# Redesigning a minibinder against a PemK/MazF family toxin

The target is a PemK/MazF family toxin from a type II toxin-antitoxin system.

Target sequence: MQASGLEKLPTVLIVPLTSKLKAADFPFSFLIEPDQINNLDVASVALVFQLRAIDKRRLKTKIGKIGRKKGEILKRMLKDIMGI

Starting minibinder: SNNEKNVMVAIVIGPGGGLTISLVRPSESELDRKFREFIPAIDGSKAELLRAAEELMEAQLRDARKLKSSSLRRFLLRATRKTMTAPIAWIAAQ

The two are predicted to dock like this:
């Protein structure tokens, strides 16, 4: 059995969601509506102020993808956090 | 309130610095449990929400301090301070 450098996989960051839509009023938060590619059941708020790192092995199921518009919002917030 | 399926946004940073963003359902951690306790406070008093937000920030800092990678630990400590102080200040100003 070959020990693989793939076990050093890139860092996985996560941002939790809540269906409590009032949370969209917080700074560093944004709304995600259900669509055909994200497969969300309900409108949700991504709380970027809760950014954290997890072990890749905790990623059990991929639900779907984030659309381009919401992905760009997240990327802008991440750039702001990084100071670039 | 909890998302029915514990759904979160995952961000994977690739070798060239590109970001892959998806929706996932990870296993739950202690920090995720503390986050769930915070959510109901959004409907509570200003004082209750401030207390819950400050406790959540402390839990998030403790979680980041456990990371073995020094660069990742430094990044998440800085990110937490920057992004949690903004919501806390916003709540205080309400």
């Amino acid at each position: 059995m070959q020990a693989s450098g793939l076990e050093k996989l890139p860092t996985v960051l996560i941002v939790p969601l809540t269906s409590k839509l009032k949370a969209a009023d917080f700074p560093f938060s944004f709304l995600i509506e259900p669509d055909q590619i994200n497969n969300l059941d309900v409108a949700s708020v991504a709380l970027v102020f809760q950014l954290r790192a997890i072990d890749k092995r905790r990623l059990k199921t991929k639900i779907g993808k984030i659309g381009r518009k919401k992905g760009e919002i997240l990327k802008r917030m991440l750039k702001d956090i990084m100071g670039i | 309130s909890n998302n029915e399926k514990n759904v979160m946004v995952a961000i994977v940073i690739g070798p060239g610095g590109g970001l892959t963003i998806s929706l996932v359902r990870p296993s739950e951690s202690e920090l995720d449990r503390k986050f769930r306790e915070f959510i109901p406070a959004i409907d509570g008093s200003k004082a209750e929400l401030l207390r819950a937000a400050e406790e959540l920030m402390e839990a998030q800092l403790r979680d980041a301090r456990k990371l073995k990678s020094s660069s990742l630990r430094r990044f998440l400590l800085r990110a937490t301070r920057k992004t949690m102080t903004a919501p806390i200040a916003w709540i205080a100003a309400q």

Every structure and ranking here is a computer prediction, and none was measured in the lab.

## 1. G18E + L72E

G18E + L72E ranked higher than the starting binder and was carried forward. Position 18, in the binder's second strand, had no lasting contact with the target as either residue. In the third helix, L72 had rested against target T11 and A53, whereas E72 lay against target P10. Nearby, binder I13 and F75 reached target L9, while F75 and L76 let go of target L51. A polar side chain may suit position 72, though the credit cannot be divided between the replacements.

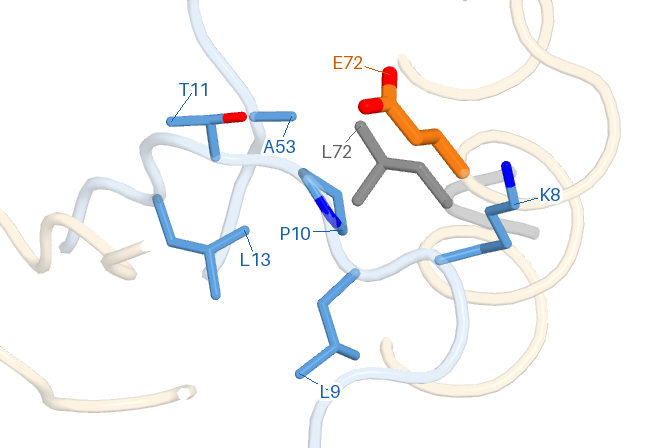
L72E near target P10, T11 and A53, with the old side chain in gray, the new one in orange and target residues in blue. In every panel, a dashed line is a polar contact in that particular model; the text counts only contacts that most of the models share.

## 2. S27D + F35Y

With S27D + F35Y, the ranking stayed about level, and the pair was dropped. Loop residue S27 had hydrogen-bonded to target R58, and the negatively charged D27 formed salt bridges with target R58 and K60. In the first helix, Y35 kept the phenylalanine's contacts with target P16, L47 and Q50 but lost L17. Well-matched charges brought no net gain here.

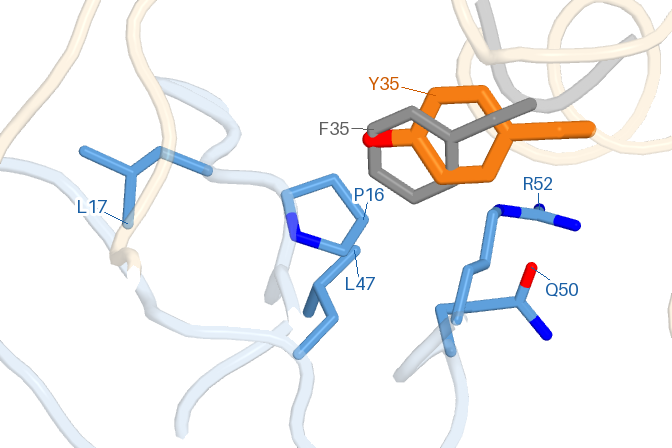
F35Y beside target P16, L17, L47 and Q50.

## 3. M84S + A86E

M84S + A86E made little difference to the ranking and was not kept. Both positions lie in the third helix. M84 had leaned on target F49, which the short serine only grazed, and E86 met target P27 and F28 just as alanine had. This hydrophobic patch apparently tolerated polar residues at these spots.

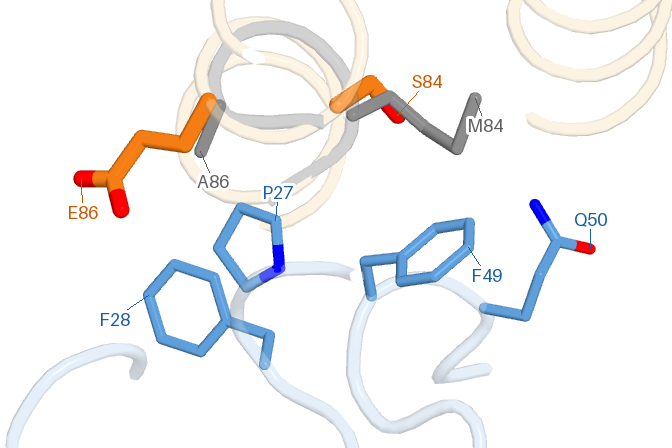
M84S and A86E with target P27, F28 and F49.

## 4. A10Q + E72V

A10Q + E72V ranked lower than the best design so far and was discarded. In the first strand, A10 had brushed target L13, I14 and L59, while Q10 settled against L59. V72 touched target P10 as glutamate had, but binder L76 lost that proline and binder S27 lost a hydrogen bond to target R58. Glutamine may fit poorly among hydrophobic neighbors, or position 72 may prefer a polar residue.

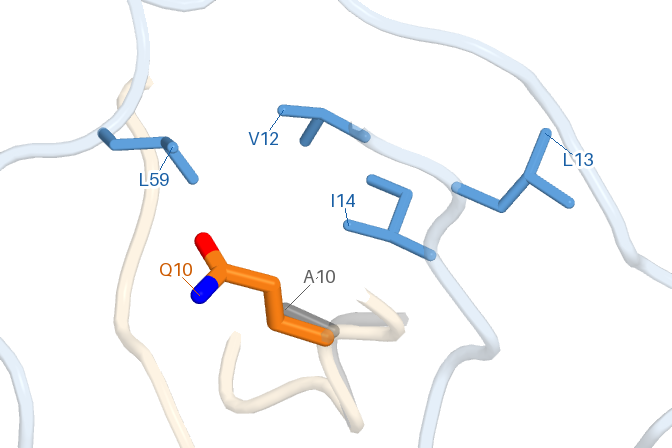
A10Q among target L13, I14 and L59.

## 5. S29P + F38E

The ranking fell far lower with S29P + F38E, so neither was kept. In the first helix, F38 had rested on target F26, but E38 lost that contact and only skimmed target Q50. Loop residue S29 had lightly touched target R58, and P29 held no consistent contact. Trading an aromatic pairing for a charge is a plausible cause, although proline could also have strained the loop.

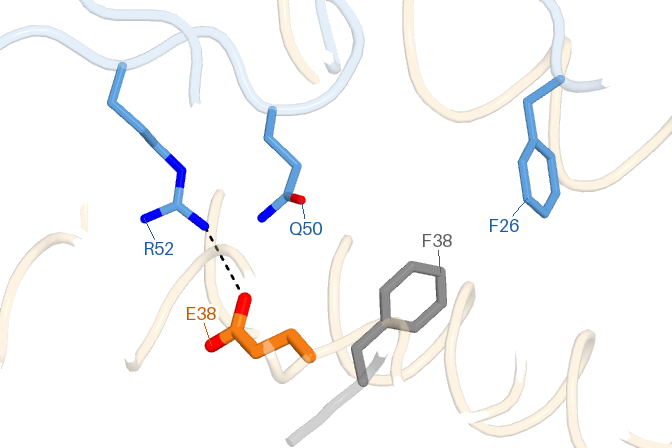
F38E with target F26, Q50 and R52.

## 6. L23R + P87V

L23R + P87V ranked higher and became the best design so far. In the second strand, L23 had nestled against target N38, L40 and I66, with backbone hydrogen bonds to target I63 and G64. R23 instead paired with the backbone of target K60 and T61 and lay along T61 and I63.

The binder had settled into a new position, with its strands offset by two residues. Binder I21 took over the site of L23, and binder V9 paired with target L17 instead of V15. Arginine may have encouraged this by fitting poorly in leucine's largely hydrophobic site. In the third helix, V87 kept the proline's contacts with target P27 and F49 and added F26, so either replacement could have helped.

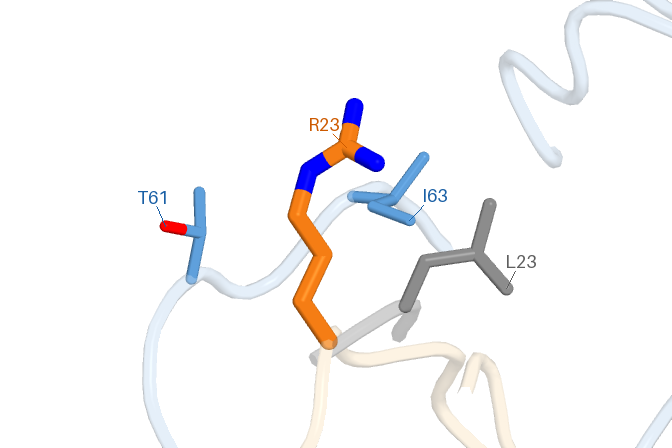
L23R beside target T61 and I63, with the old binder superimposed on the new pose.

## 7. M8F + A79Y

M8F + A79Y ranked about the same and was set aside. In the first strand, F8 added target I14 to the methionine's contact with P16. In the third helix, A79 had only grazed target L51 and I81, whereas Y79 pressed against both, reached L78 and hydrogen-bonded to the backbone of V48. Losses elsewhere, including binder I42's contact with target K20, may have offset these additions.

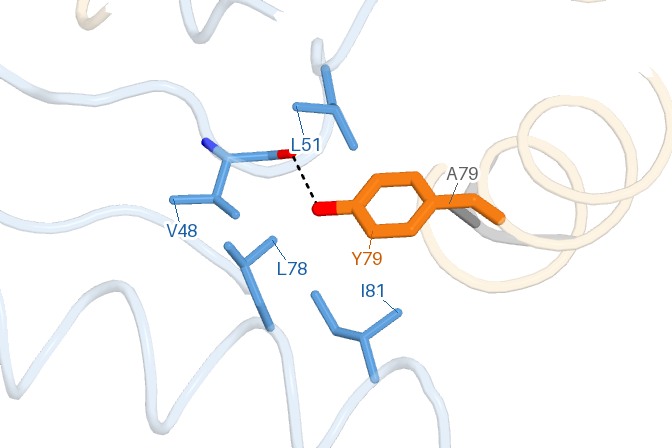
A79Y among target V48, L51, L78 and I81.

## 8. V12L + K68R

No real change in rank came from V12L + K68R, and the pair was dropped. In the first strand, the longer leucine kept target L59 and also reached the target's own V12. Loop residue K68 had stayed clear of the target, but R68 came up against target K8, placing positive charges close together.

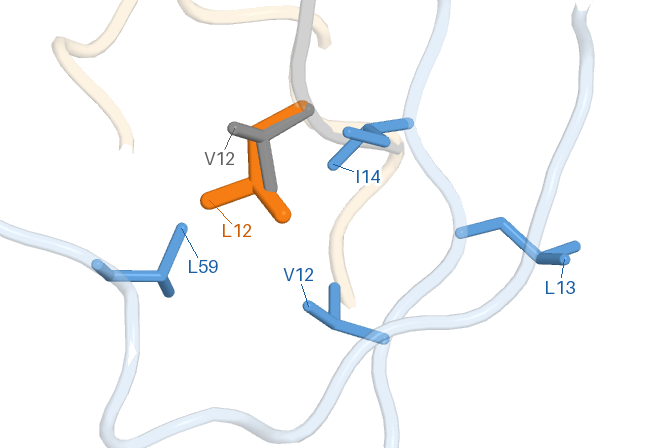
Binder V12L near target V12, I14 and L59.

## 9. I13V + E72K

I13V + E72K held roughly the same rank and was not adopted. Binder V13 preserved isoleucine's backbone pairing and side-chain contact with target L13. E72 was by then hydrogen-bonding to target T11, and K72 did too, adding a bond to its backbone. That suggests hydrogen bonding mattered more at position 72 than the sign of the charge.

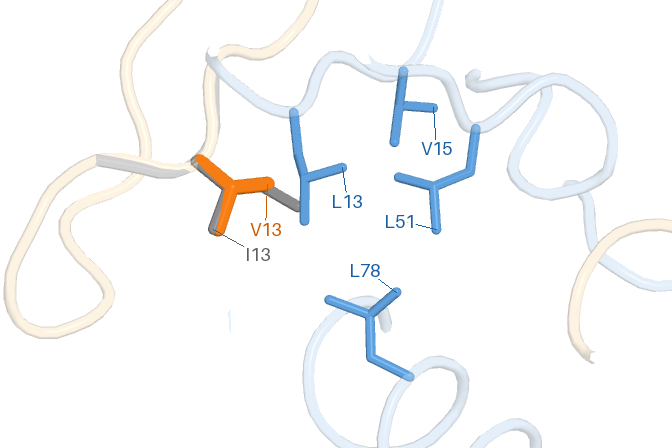
Binder I13V near target L13, V15, L51 and L78.

## 10. R25Y + F38Y

The ranking hardly moved with R25Y + F38Y, which went no further. Loop residue Y25 reproduced arginine's backbone hydrogen bonds to target R58 and its contacts with R58 and K60. Y38 lay against target F26 and F49, as phenylalanine had. Unlike the glutamate of design 5, it kept the ring that seems to suit this aromatic patch.

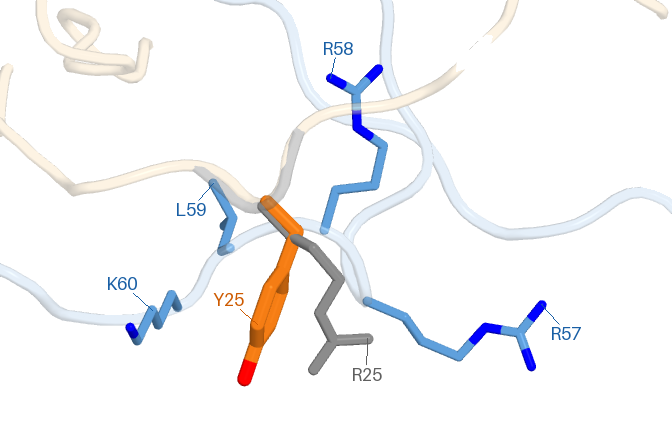
R25Y alongside target R58 and K60.

## 11. I21F + F75L

I21F + F75L ranked level with the best design so far and did not displace it. Like isoleucine, F21 touched target N38, L40 and I66 and paired with the backbone of I63 and G64. Its side chain gave up target I63 but reached L17, I32 and K65. In the third helix, the smaller L75 kept target M82 and lost L51 and I81. Gains at one site may have balanced losses at the other.

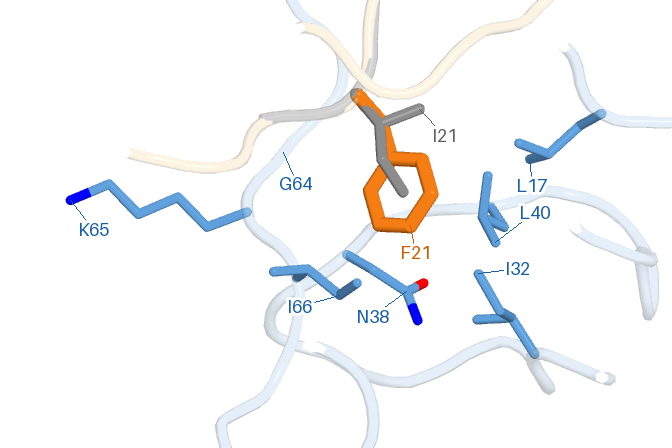
I21F among target L17, I32, N38, L40, K65 and I66.

## 12. T20E + R23L

A lower ranking followed T20E + R23L, and both were rejected. In the second strand, T20 had touched target K62, but E20 found no stable partner, despite its complementary charge. L23 left target K60 and T61 for its old site by N38, L40 and I66, and binder V9 returned from target L17 to V15. The earlier strand alignment was back even with V87 present. This points to position 23 as the switch, although T20E may have contributed to the drop.

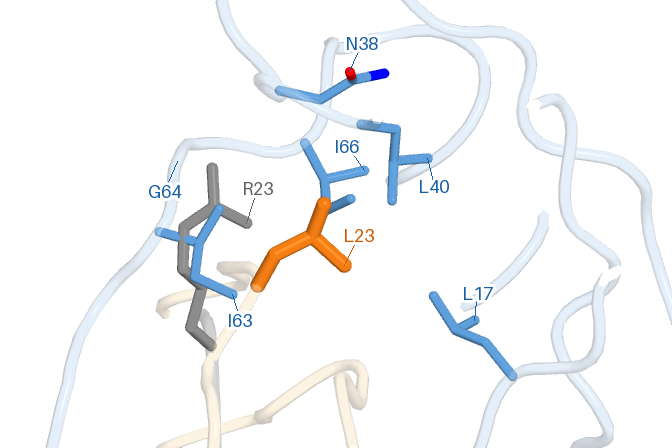
R23L near target N38, L40, I63 and I66, with the old binder superimposed on the new pose.

## 13. I39N + D43V

I39N + D43V left the ranking essentially unchanged and was not kept. In the first helix, I39 had leaned on target T18 and K20, whereas N39 hydrogen-bonded to T18. V43 gave up the aspartate's salt bridge to target K20 and made no lasting contact. That bridge appeared dispensable, at least alongside the new hydrogen bond.

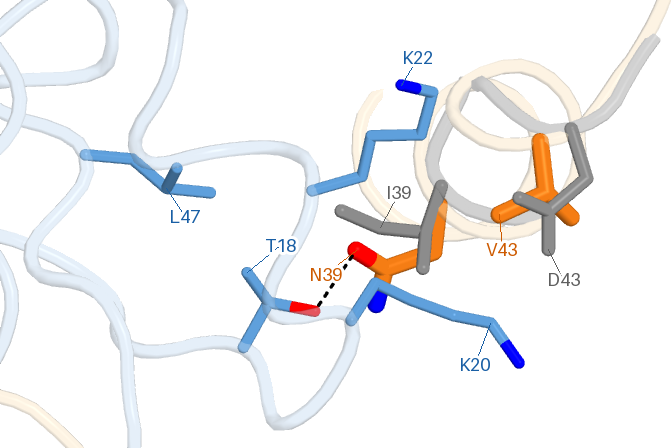
I39N and D43V near target T18, K20 and K22.

## 14. R23W + D63V

R23W + D63V earned a similar rank and was set aside. W23 matched arginine, pairing with the backbone of target K60 and T61 and lying against T61 and I63. Positive charge therefore seemed unnecessary, and a side chain too large for leucine's old site may be what holds this alignment. In the second helix, V63 lost only the aspartate's glancing contact with target A53.

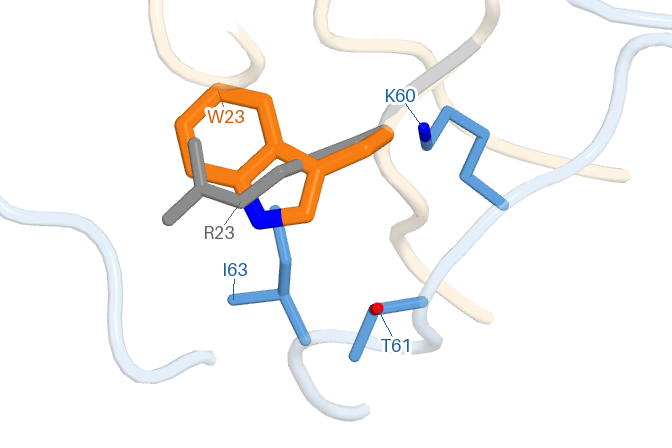
R23W beside target K60, T61 and I63.

## 15. N2I + F35L

Neither a rise nor a fall in rank was evident with N2I + F35L, so the pair was dropped. Near the binder's N-terminus, I2 just brushed target L17 and T18, where asparagine had made no regular contact. L35 retained target P16 and Q50 but lost L47, suggesting that position 35 did not strictly need a ring.

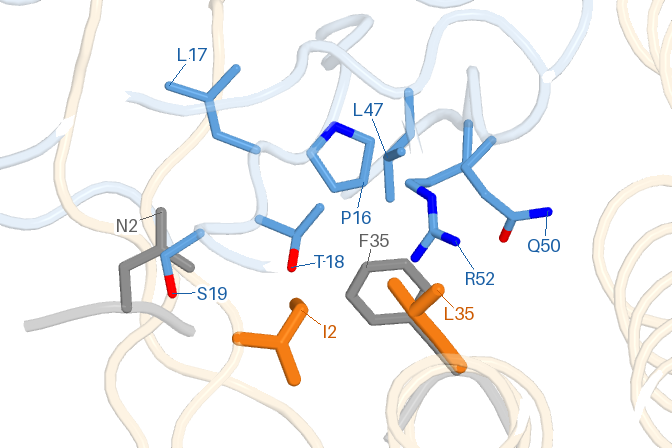
N2I and F35L with target P16, L17, T18, L47 and Q50.

## 16. R25M + L31E

R25M + L31E also ranked about even and was not adopted. M25 preserved arginine's backbone bonds to target R58 and its contacts with R58 and K60. In the first helix, E31 rested against target R52 as leucine had, without forming a salt bridge despite the opposite charges.

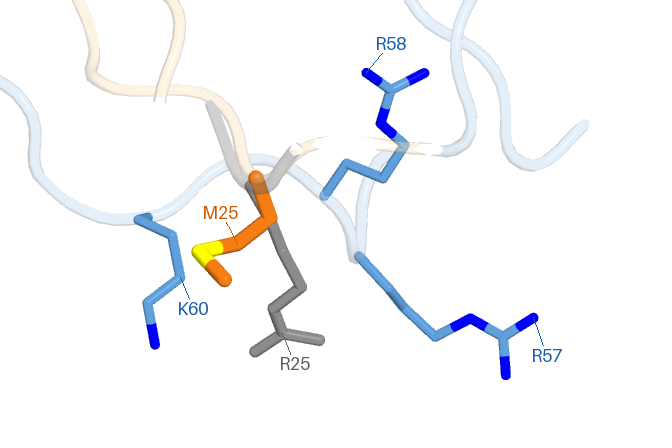
R25M next to target R57, R58 and K60.

## 17. I21L + R25P

With I21L + R25P the rank was again little changed, and neither was carried forward. L21 kept isoleucine's backbone pairing, and its side chain exchanged target I63 for L17. Proline has no backbone NH to donate, and P25 lost the backbone-to-backbone bond with target R58. It still touched target K60 and kept a hydrogen bond from its backbone to R58, which apparently sufficed.

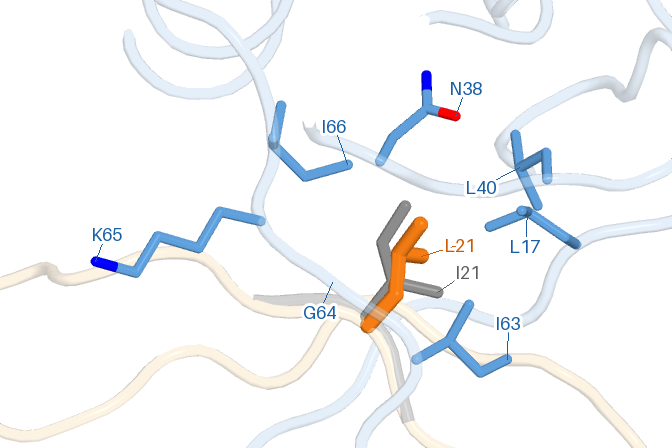
I21L among target L17, N38, L40, I63 and I66.

## 18. L31F + A86L

L31F + A86L ranked on a par with the best design so far and was not kept. F31 added target Q50 to leucine's contact with R52, while binder Q60 stopped resting against Q50. L86 held target F28 but lost the alanine's contact with P27. The bulkier side chains seemed mostly to redistribute contacts.

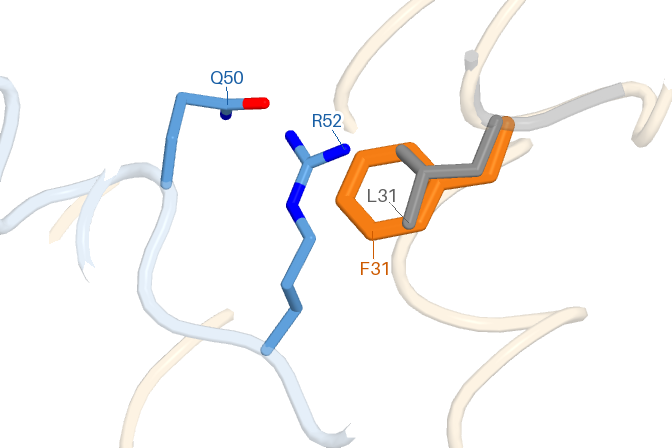
L31F beside target Q50 and R52.

## What this target wants

Design 6 was the best overall, carrying G18E + L72E + L23R + P87V. It ranked far higher than the starting binder, and its interface was predicted with confidence.

Final sequence: SNNEKNVMVAIVIGPGGELTISRVRPSESELDRKFREFIPAIDGSKAELLRAAEELMEAQLRDARKLKSSSERRFLLRATRKTMTAVIAWIAAQ

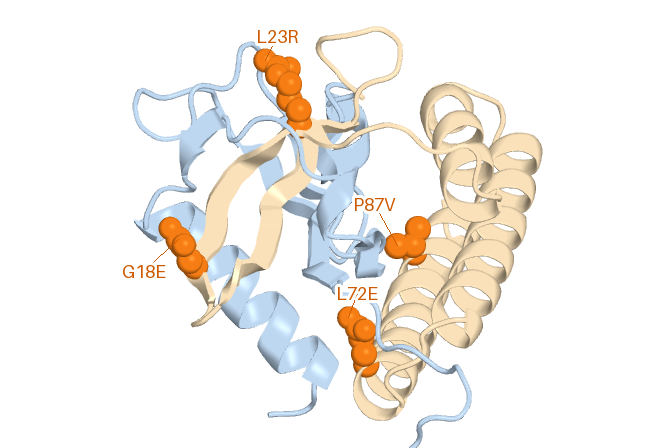
The final complex, with the target in pale blue, the binder in pale orange and side chains that differ from the start as orange spheres.

The predictions favor a binder that pairs its strands with the target's backbone: binder V9, I11 and I13 with target L17, V15 and L13, and binder L19, I21 and R23 with the stretch from target I66 to K60. Hydrophobic side chains line most of this surface, and isoleucine, leucine and phenylalanine all served at binder position 21. Position 23 appears to need a large residue such as arginine or tryptophan, while position 25 accepted varied side chains.

On the helices, the models favor an aromatic residue at binder position 38, facing target F26 and F49 alongside binder V87 and other hydrophobic neighbors. Binder position 35 took phenylalanine, tyrosine or leucine against target P16, and position 72 did best with a long polar side chain able to reach target T11. Binder D32's salt bridges to target R52 and R58, and Q60's hydrogen bonds to target F49 and Q50, also feature in the final interface, though neither residue was varied.

The combinations to avoid, according to the predictions, are binder P29 with E38 above all, then Q10 with V72, and E20 with L23. Extra contacts or salt bridges were no guarantee of stronger predicted binding.